Side-chain replacements in a nanobody designed against a HIRAN domain

The target is a HIRAN domain-containing protein from Coriobacteriia, possibly a single domain of it: MECRTRYIADFDIAGMRYWDGATVLSALKVGEGLSLVAESDNAADPDAVAIYRDGVKLGYVPRSENGIVSQLLHFGHRDVLECRILKVDPAADTWKQVRVGLYVTDKTAGK

The starting binder is a nanobody: DVQLVESGGGLVQPGGSLRLSCAASESISSILLLAWYRQGPGEQRELVAVISNLGYTDYADSVKGRFTISRDNAKNMVYLLMSNLRPEDTAVYYCNRQNYLPWGQGTQVTVSS

Backbone model:
Amino acid sequence: MECRTRYIADFDIAGMRYWDGATVLSALKVGEGLSLVAESDNAADPDAVAIYRDGVKLGYVPRSENGIVSQLLHFGHRDVLECRILKVDPAADTWKQVRVGLYVTDKTAGK
Amino acid sequence: DVQLVESGGGLVQPGGSLRLSCAASESISSILLLAWYRQGPGEQRELVAVISNLGYTDYADSVKGRFTISRDNAKNMVYLLMSNLRPEDTAVYYCNRQNYLPWGQGTQVTVSS
């Protein structure tokens, strides 16, 4: 069977110290799926992509990694994107506490 | 095109140990997440353990402290070391790339005296 997942990037979540990530850090688990939300109205970066867990903003996809993800979201292709936790390290500096992987995926043959 | 084949199941006494193996058809070194799931009779499949490419792990609460997931990239293997087994651990165990189709055949673990 052909592989239905393609790696895009992995990176630490940017900007976690400025958002509510600390309130949920102990609940995050390796392998957990997170939500990606384009912020096309972000004045500092129109390609900004926020990362959420159950309505709690954790931070952002780093600017160096957000280009293709922002475009896919902008054109309504959220369903092919996955963001999953690879590392949770509460003892690390805030910019290194949570690492995620991004994938283009097709979990079902019938899309 | 990674196929994952489970093995190592069997009949074991309560309190016993068992190591499950998951053989991959291709290199697993670039696979970011690998996991074990289990499905008991009449139950939904549940996540048991997960390991990232960075070696970080998480476990279902019901197995914490008793089960250990590991990966051996040189052998393209994922393992689940199960200790202090209980009757409620009886299930078919599956190895997967975090809930991606297709699922393998699984390997049966039965904990009974």

The site comprises target strands bearing Y7, E82, R84, L86, K87 and Y103, bordered by the N-terminal segment and the K29–G31 loop. Residues are numbered sequentially along each chain, without antibody numbering conventions. Every structure and every effect on binding reported here comes from computation, not experiment. Each step alters the best design so far, called the parent, and is compared with it.

Step 1. L33V+S52T alters binder L33 in CDR1, which rests against target G31, R84 and L86, and binder S52 in CDR2, which touches target L86 and hydrogen-bonds to its backbone. The predicted interaction suffers greatly, and the parent stays. No reliable complex emerges. Both new side chains branch close to the backbone and may fit poorly around target L86, but their effects cannot be separated.

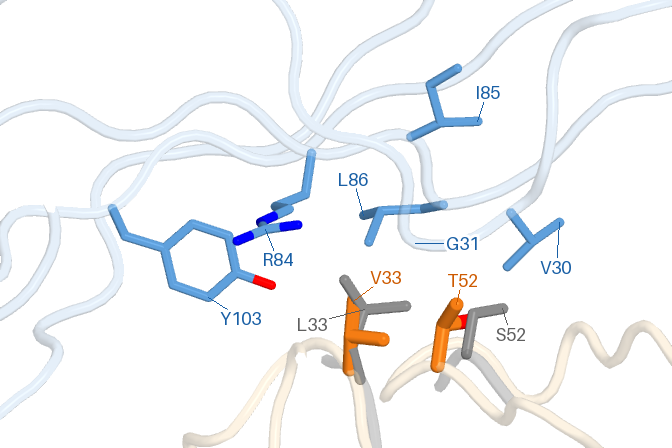
L33V+S52T near target G31, R84 and L86, with old side chains gray, new ones orange and target residues blue. Here and below, any dashes link polar atoms that lie close in one sampled model; the description keeps to bonds found in a majority of the models.

Step 2. L33F changes only the leucine lying against target G31, R84 and L86. Compared with the parent, it produces much looser predicted binding and is discarded. The model finds no dependable placement. Since phenylalanine is also hydrophobic, the position probably selects for size and shape.

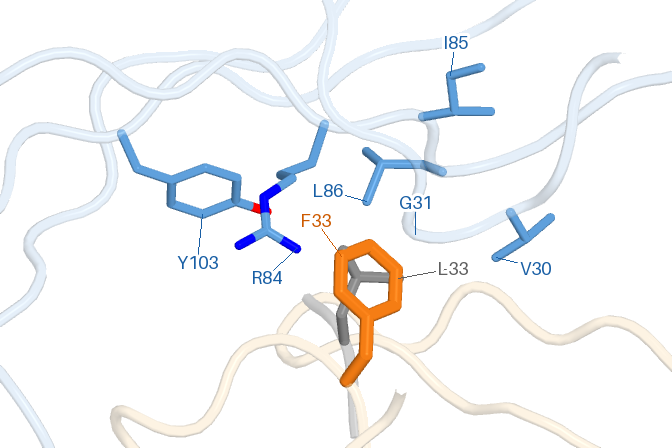
L33F beside target G31, R84 and L86.

Step 3. L32N replaces a CDR1 leucine that contacts target Y7, L86 and Y103. Predicted binding is down, so leucine remains. Asparagine still touches target L86 and Y103 and hydrogen-bonds to the latter, but loses Y7. The polar bond apparently cannot repay the lost hydrophobic cover on this aromatic patch.

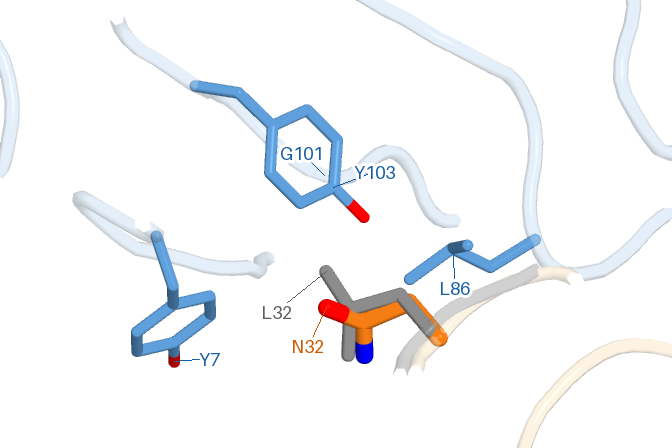
L32N among target Y7, L86 and Y103.

Step 4. D58L replaces a CDR2 aspartate that lies against target K29 and V30 and hydrogen-bonds to the V30 backbone. The modelled interaction suffers, and the parent is kept. Leucine reaches only target K29, and binder V50 also loses target V30. A bulkier, nonpolar side chain seems to unseat CDR2 from this loop.

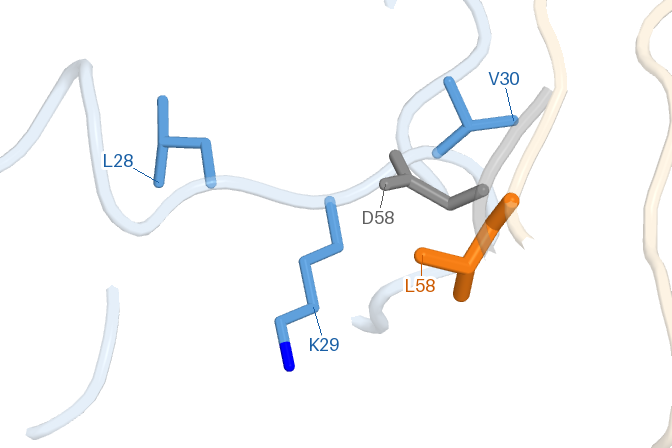
D58L beside target K29 and V30.

Step 5. L33V+S52L shortens the binder leucine against target G31, R84 and L86 and enlarges the serine bonded to the L86 backbone. It produces far looser predicted binding than the parent and is set aside. No trustworthy arrangement results. L33V is shared with step 1 and may be responsible, although both variants also remove the serine.

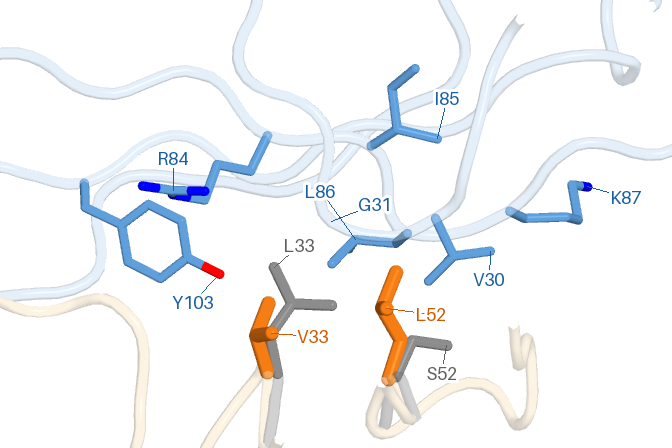
L33V+S52L laid onto the parent's pose, near target G31, R84 and L86.

Step 6. L33D+R97L changes the same CDR1 leucine and a CDR3 arginine that only grazes target T5. Predicted binding is sharply down, and neither replacement is kept. The complex cannot be modelled with confidence. Burying a carboxylate against target L86 is plausibly costly, even with target R84 nearby, but R97L may contribute too.

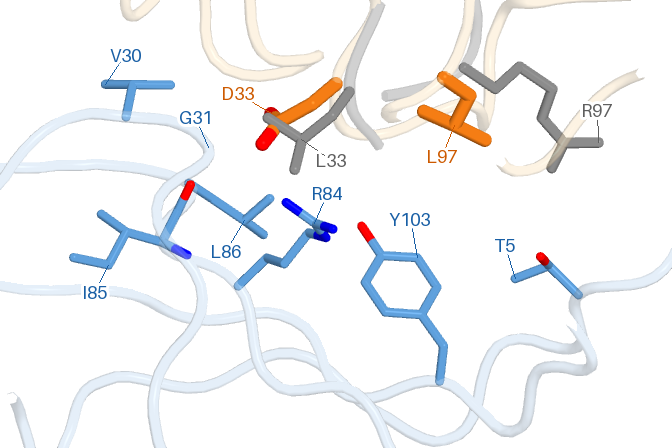
L33D+R97L laid onto the parent's pose, near target T5, R84 and L86.

Step 7. S52Y+D58S replaces the CDR2 residues that hydrogen-bond to the target backbone at L86 and V30, respectively. The predicted interaction suffers severely, leaving the parent in place. No convincing binding mode appears. Tyrosine may be too large for the serine's space, though it is not tested alone.

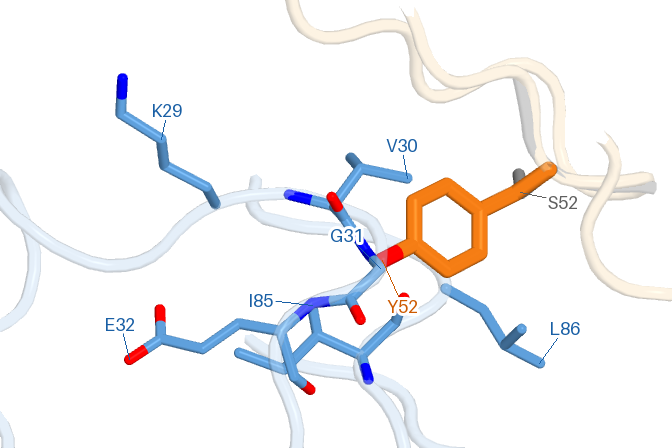
S52Y laid onto the parent's pose, near target V30, I85 and L86.

Step 8. Y100H replaces a CDR3 tyrosine that touches target T5 and E82 and hydrogen-bonds to E82. It produces predicted binding roughly equivalent to the parent's and is not adopted. Histidine leaves target E82, contacts R4 and T5, and bonds to the T5 side chain and backbone. Binder D1 and R45 gain salt bridges to target R6 and E2. One set of polar contacts seems simply to substitute for another.

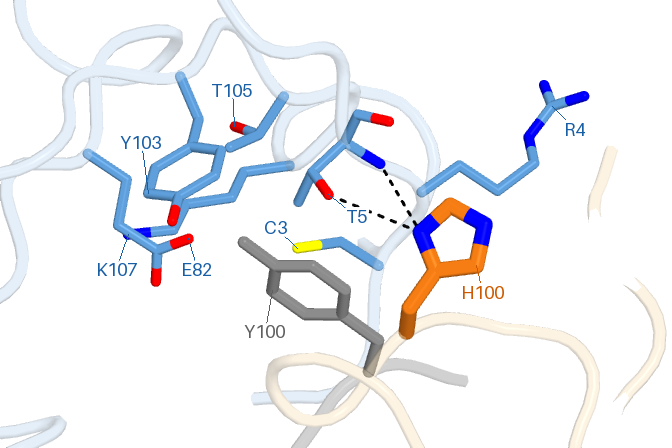
Y100H near target R4, T5 and E82.

Step 9. D58N neutralizes the binder aspartate that touches target K29 and V30 and bonds to the V30 backbone. Predicted binding is up, and this variant becomes the parent. Asparagine loses the hydrogen bond but, unlike leucine, stays against both residues, suggesting that a compact polar shape matters more than charge. Elsewhere, binder R45 forms a salt bridge with target E2, and binder Y100 and L101 reach target C3 and E2. The local contacts alone do not explain the gain.

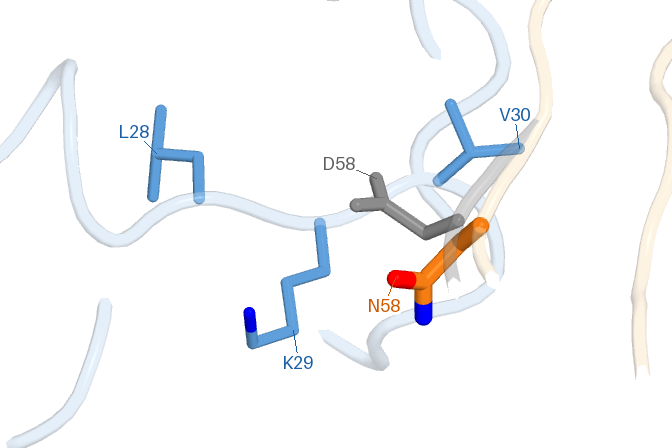
D58N beside target K29 and V30.

Step 10. Y56Q+Y100K replaces binder Y56 in CDR2, which leans on target K87, and binder Y100, which now touches target C3, T5, E82 and T105 and hydrogen-bonds to E82 and R84. The computed interaction suffers, and both tyrosines stay. Glutamine keeps target K87, adds V30 and bonds to the V88 backbone. Lysine forms a salt bridge with target E82 but approaches the positive R84 and loses C3 and T105. Repulsion and lost ring packing may outweigh the new bonds.

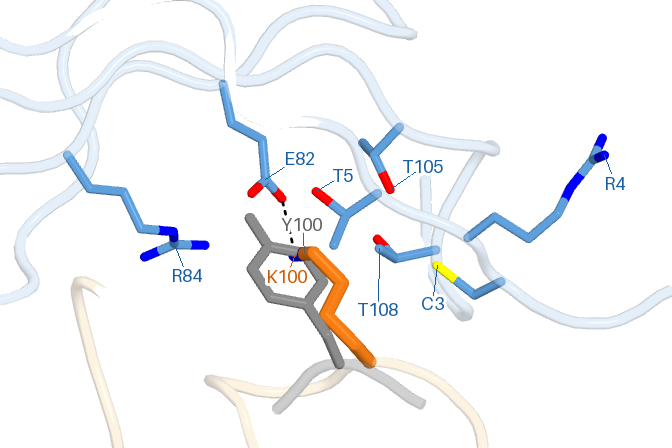
Y100K near target T5, E82 and R84.

Step 11. N99L replaces a CDR3 asparagine in only marginal contact with target E2. It produces tighter predicted binding than the parent and is carried forward. Leucine settles against target E82, R84 and Y103, while its backbone hydrogen-bonds to target T5. Binder N58 and Q98 gain bonds to the target backbone at V30 and G31, although binder Y100 gives up target E82. The tyrosine ring and the aliphatic stems of the charged residues probably offer leucine a hydrophobic seat.

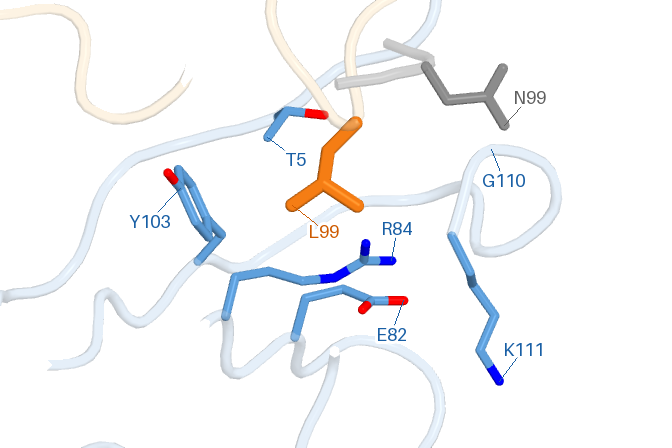
N99L near target T5, E82, R84 and Y103, with the old binder laid onto the new pose.

Step 12. S52L+Y56F removes hydroxyls from the binder serine bonded to the target L86 backbone and the tyrosine resting on target K87. Predicted binding is steeply down, and the pair is rejected. No reliable complex forms in the model. Because phenylalanine preserves the ring, S52L is the likelier cause, although it is not isolated.

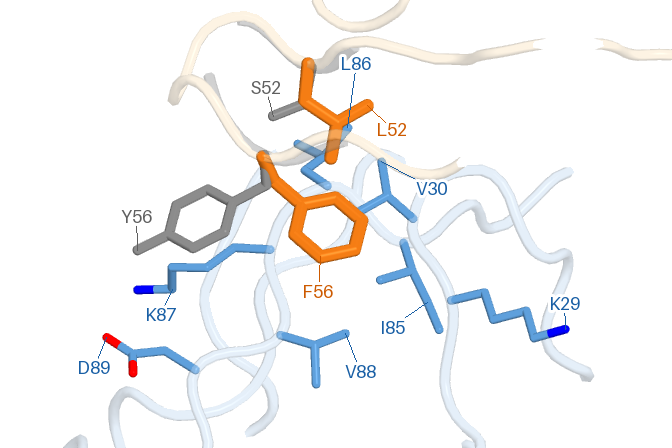
S52L+Y56F laid onto the parent's pose, near target L86 and K87.

Step 13. Q98K replaces a CDR3 glutamine that touches target G31 and hydrogen-bonds to its backbone. The predicted interaction is essentially unaffected, so the parent stands. Lysine keeps the contact without the bond and sits near the like-charged target R84, while binder N58 loses its bond to target V30. These features evidently count for little overall.

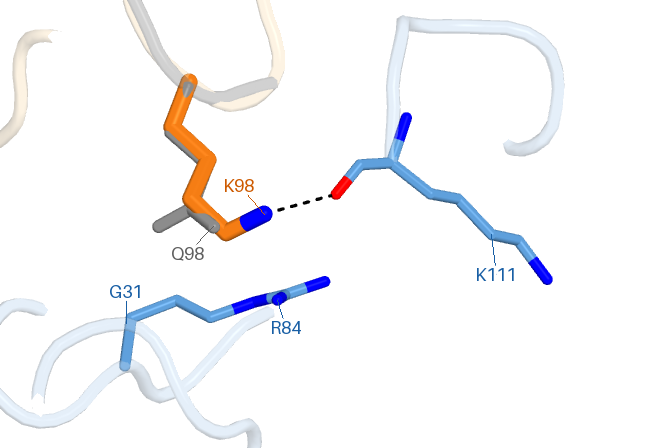
Q98K near target G31 and R84.

Step 14. L54W enlarges a CDR2 leucine that lies against target K87. It produces much looser predicted binding than the parent and is dropped. Tryptophan moves onto target L86 and R99, and binder L33 loses target G31 and R84. The large ring probably levers the binder out of its close fit.

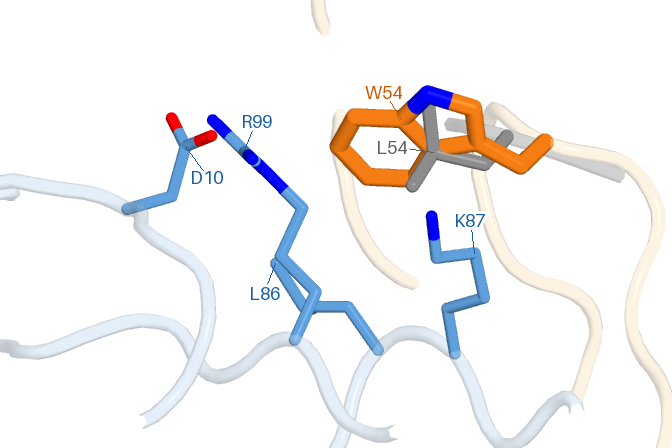
L54W near target L86, K87 and R99.

Step 15. Q98K+L101Y changes the glutamine bonded to target G31 and a CDR3 leucine that touches target C3. Predicted binding is up, and both replacements enter the parent. Lysine behaves as in step 13. Tyrosine spans target M1, C3 and D106 and hydrogen-bonds to D106 and the R4 backbone. Since Q98K alone is neutral on the same parent, the gain probably comes from L101Y, which combines a broad ring with a polar tip.

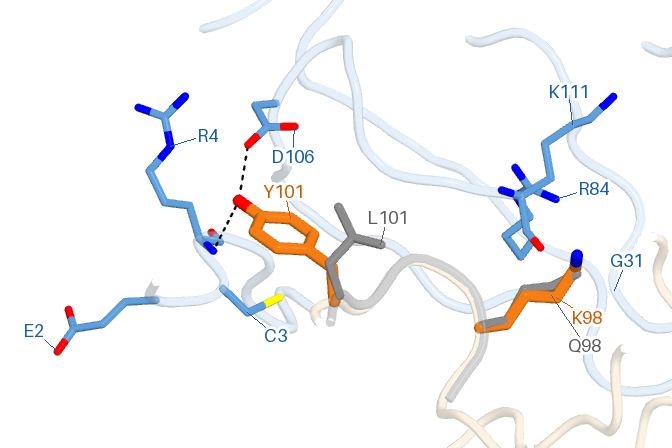
Q98K+L101Y near target C3, R4, G31, R84 and D106.

Step 16. Y56R+Y100H replaces the binder tyrosine on target K87 and the one now lying against target C3, T5 and Y103. The modelled interaction suffers greatly, and the parent is retained. Arginine keeps target K87 and gains a salt bridge to D89, but histidine makes only a bond to the target C3 backbone. Binder L99 loses target Y103, and binder Y101 loses its hydrogen bonds. Histidine, tolerated in step 8, may no longer support the remodelled CDR3, though Y56R could share the blame.

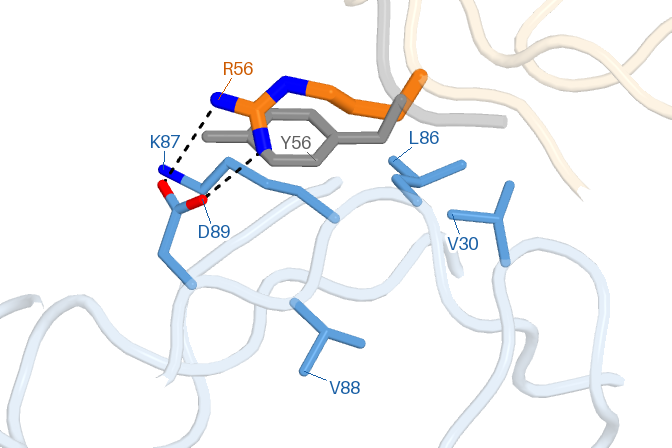
Y56R near target K87 and D89.

Step 17. V50G removes a CDR2 side chain that touches target V30. It produces far looser predicted binding than the parent and is not kept. Glycine makes no lasting target contact. Binder N58 regains its bond to target V30, but binder L32 loses target D10 and binder Y101 again loses its hydrogen bonds. A cavity or a more flexible backbone may disturb the wider interface.

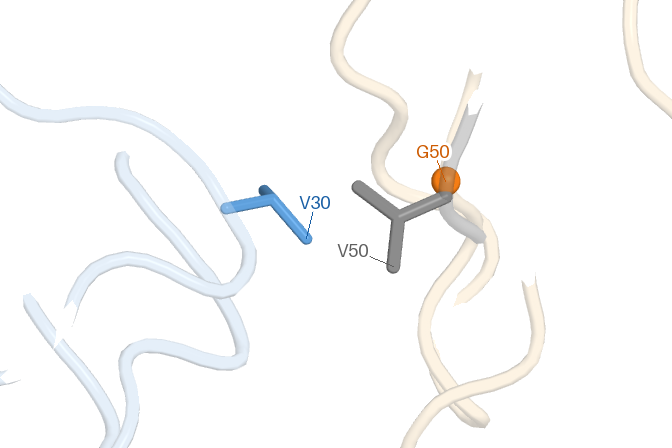
V50G beside target V30.

The best design is that of step 15, D58N+Q98K+N99L+L101Y. Its interface is confidently modelled, and its predicted binding is far better than that of the starting design.

Its sequence is: DVQLVESGGGLVQPGGSLRLSCAASESISSILLLAWYRQGPGEQRELVAVISNLGYTNYADSVKGRFTISRDNAKNMVYLLMSNLRPEDTAVYYCNRKLYYPWGQGTQVTVSS

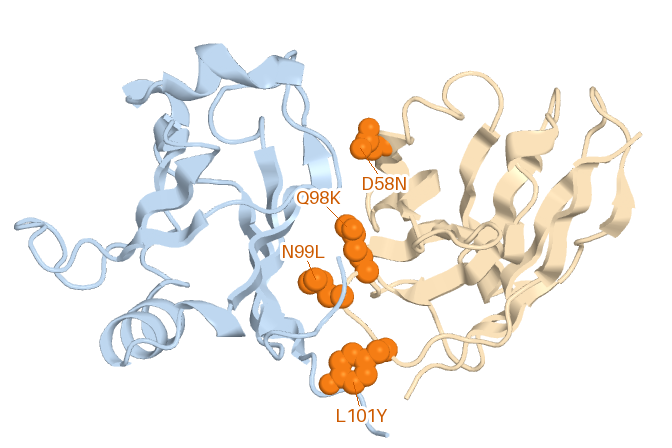
The final complex, with the target pale blue, the binder pale orange and side chains that differ from the start as orange spheres.

Against this target, the predictions favor closely fitted hydrophobic side chains around target L86, Y103 and V30, supplied by binder L32, L33, V50 and L99. In CDR2 they favor a compact, neutral amide at 58 and leucine at 54. Binder S52, bonded to the target L86 backbone, and Y56, on target K87, also appear worth keeping, although both are changed only in pairs. In CDR3 they favor tyrosines at 100 and 101 along the target's N-terminal segment, the latter bonding to target R4 and D106, while 98 accepts glutamine or lysine. They disfavor large rings at 33 or 54, asparagine at 32, leucine at 58 and glycine at 50. Variants that trade packing for new hydrogen bonds or salt bridges generally bring no predicted gain.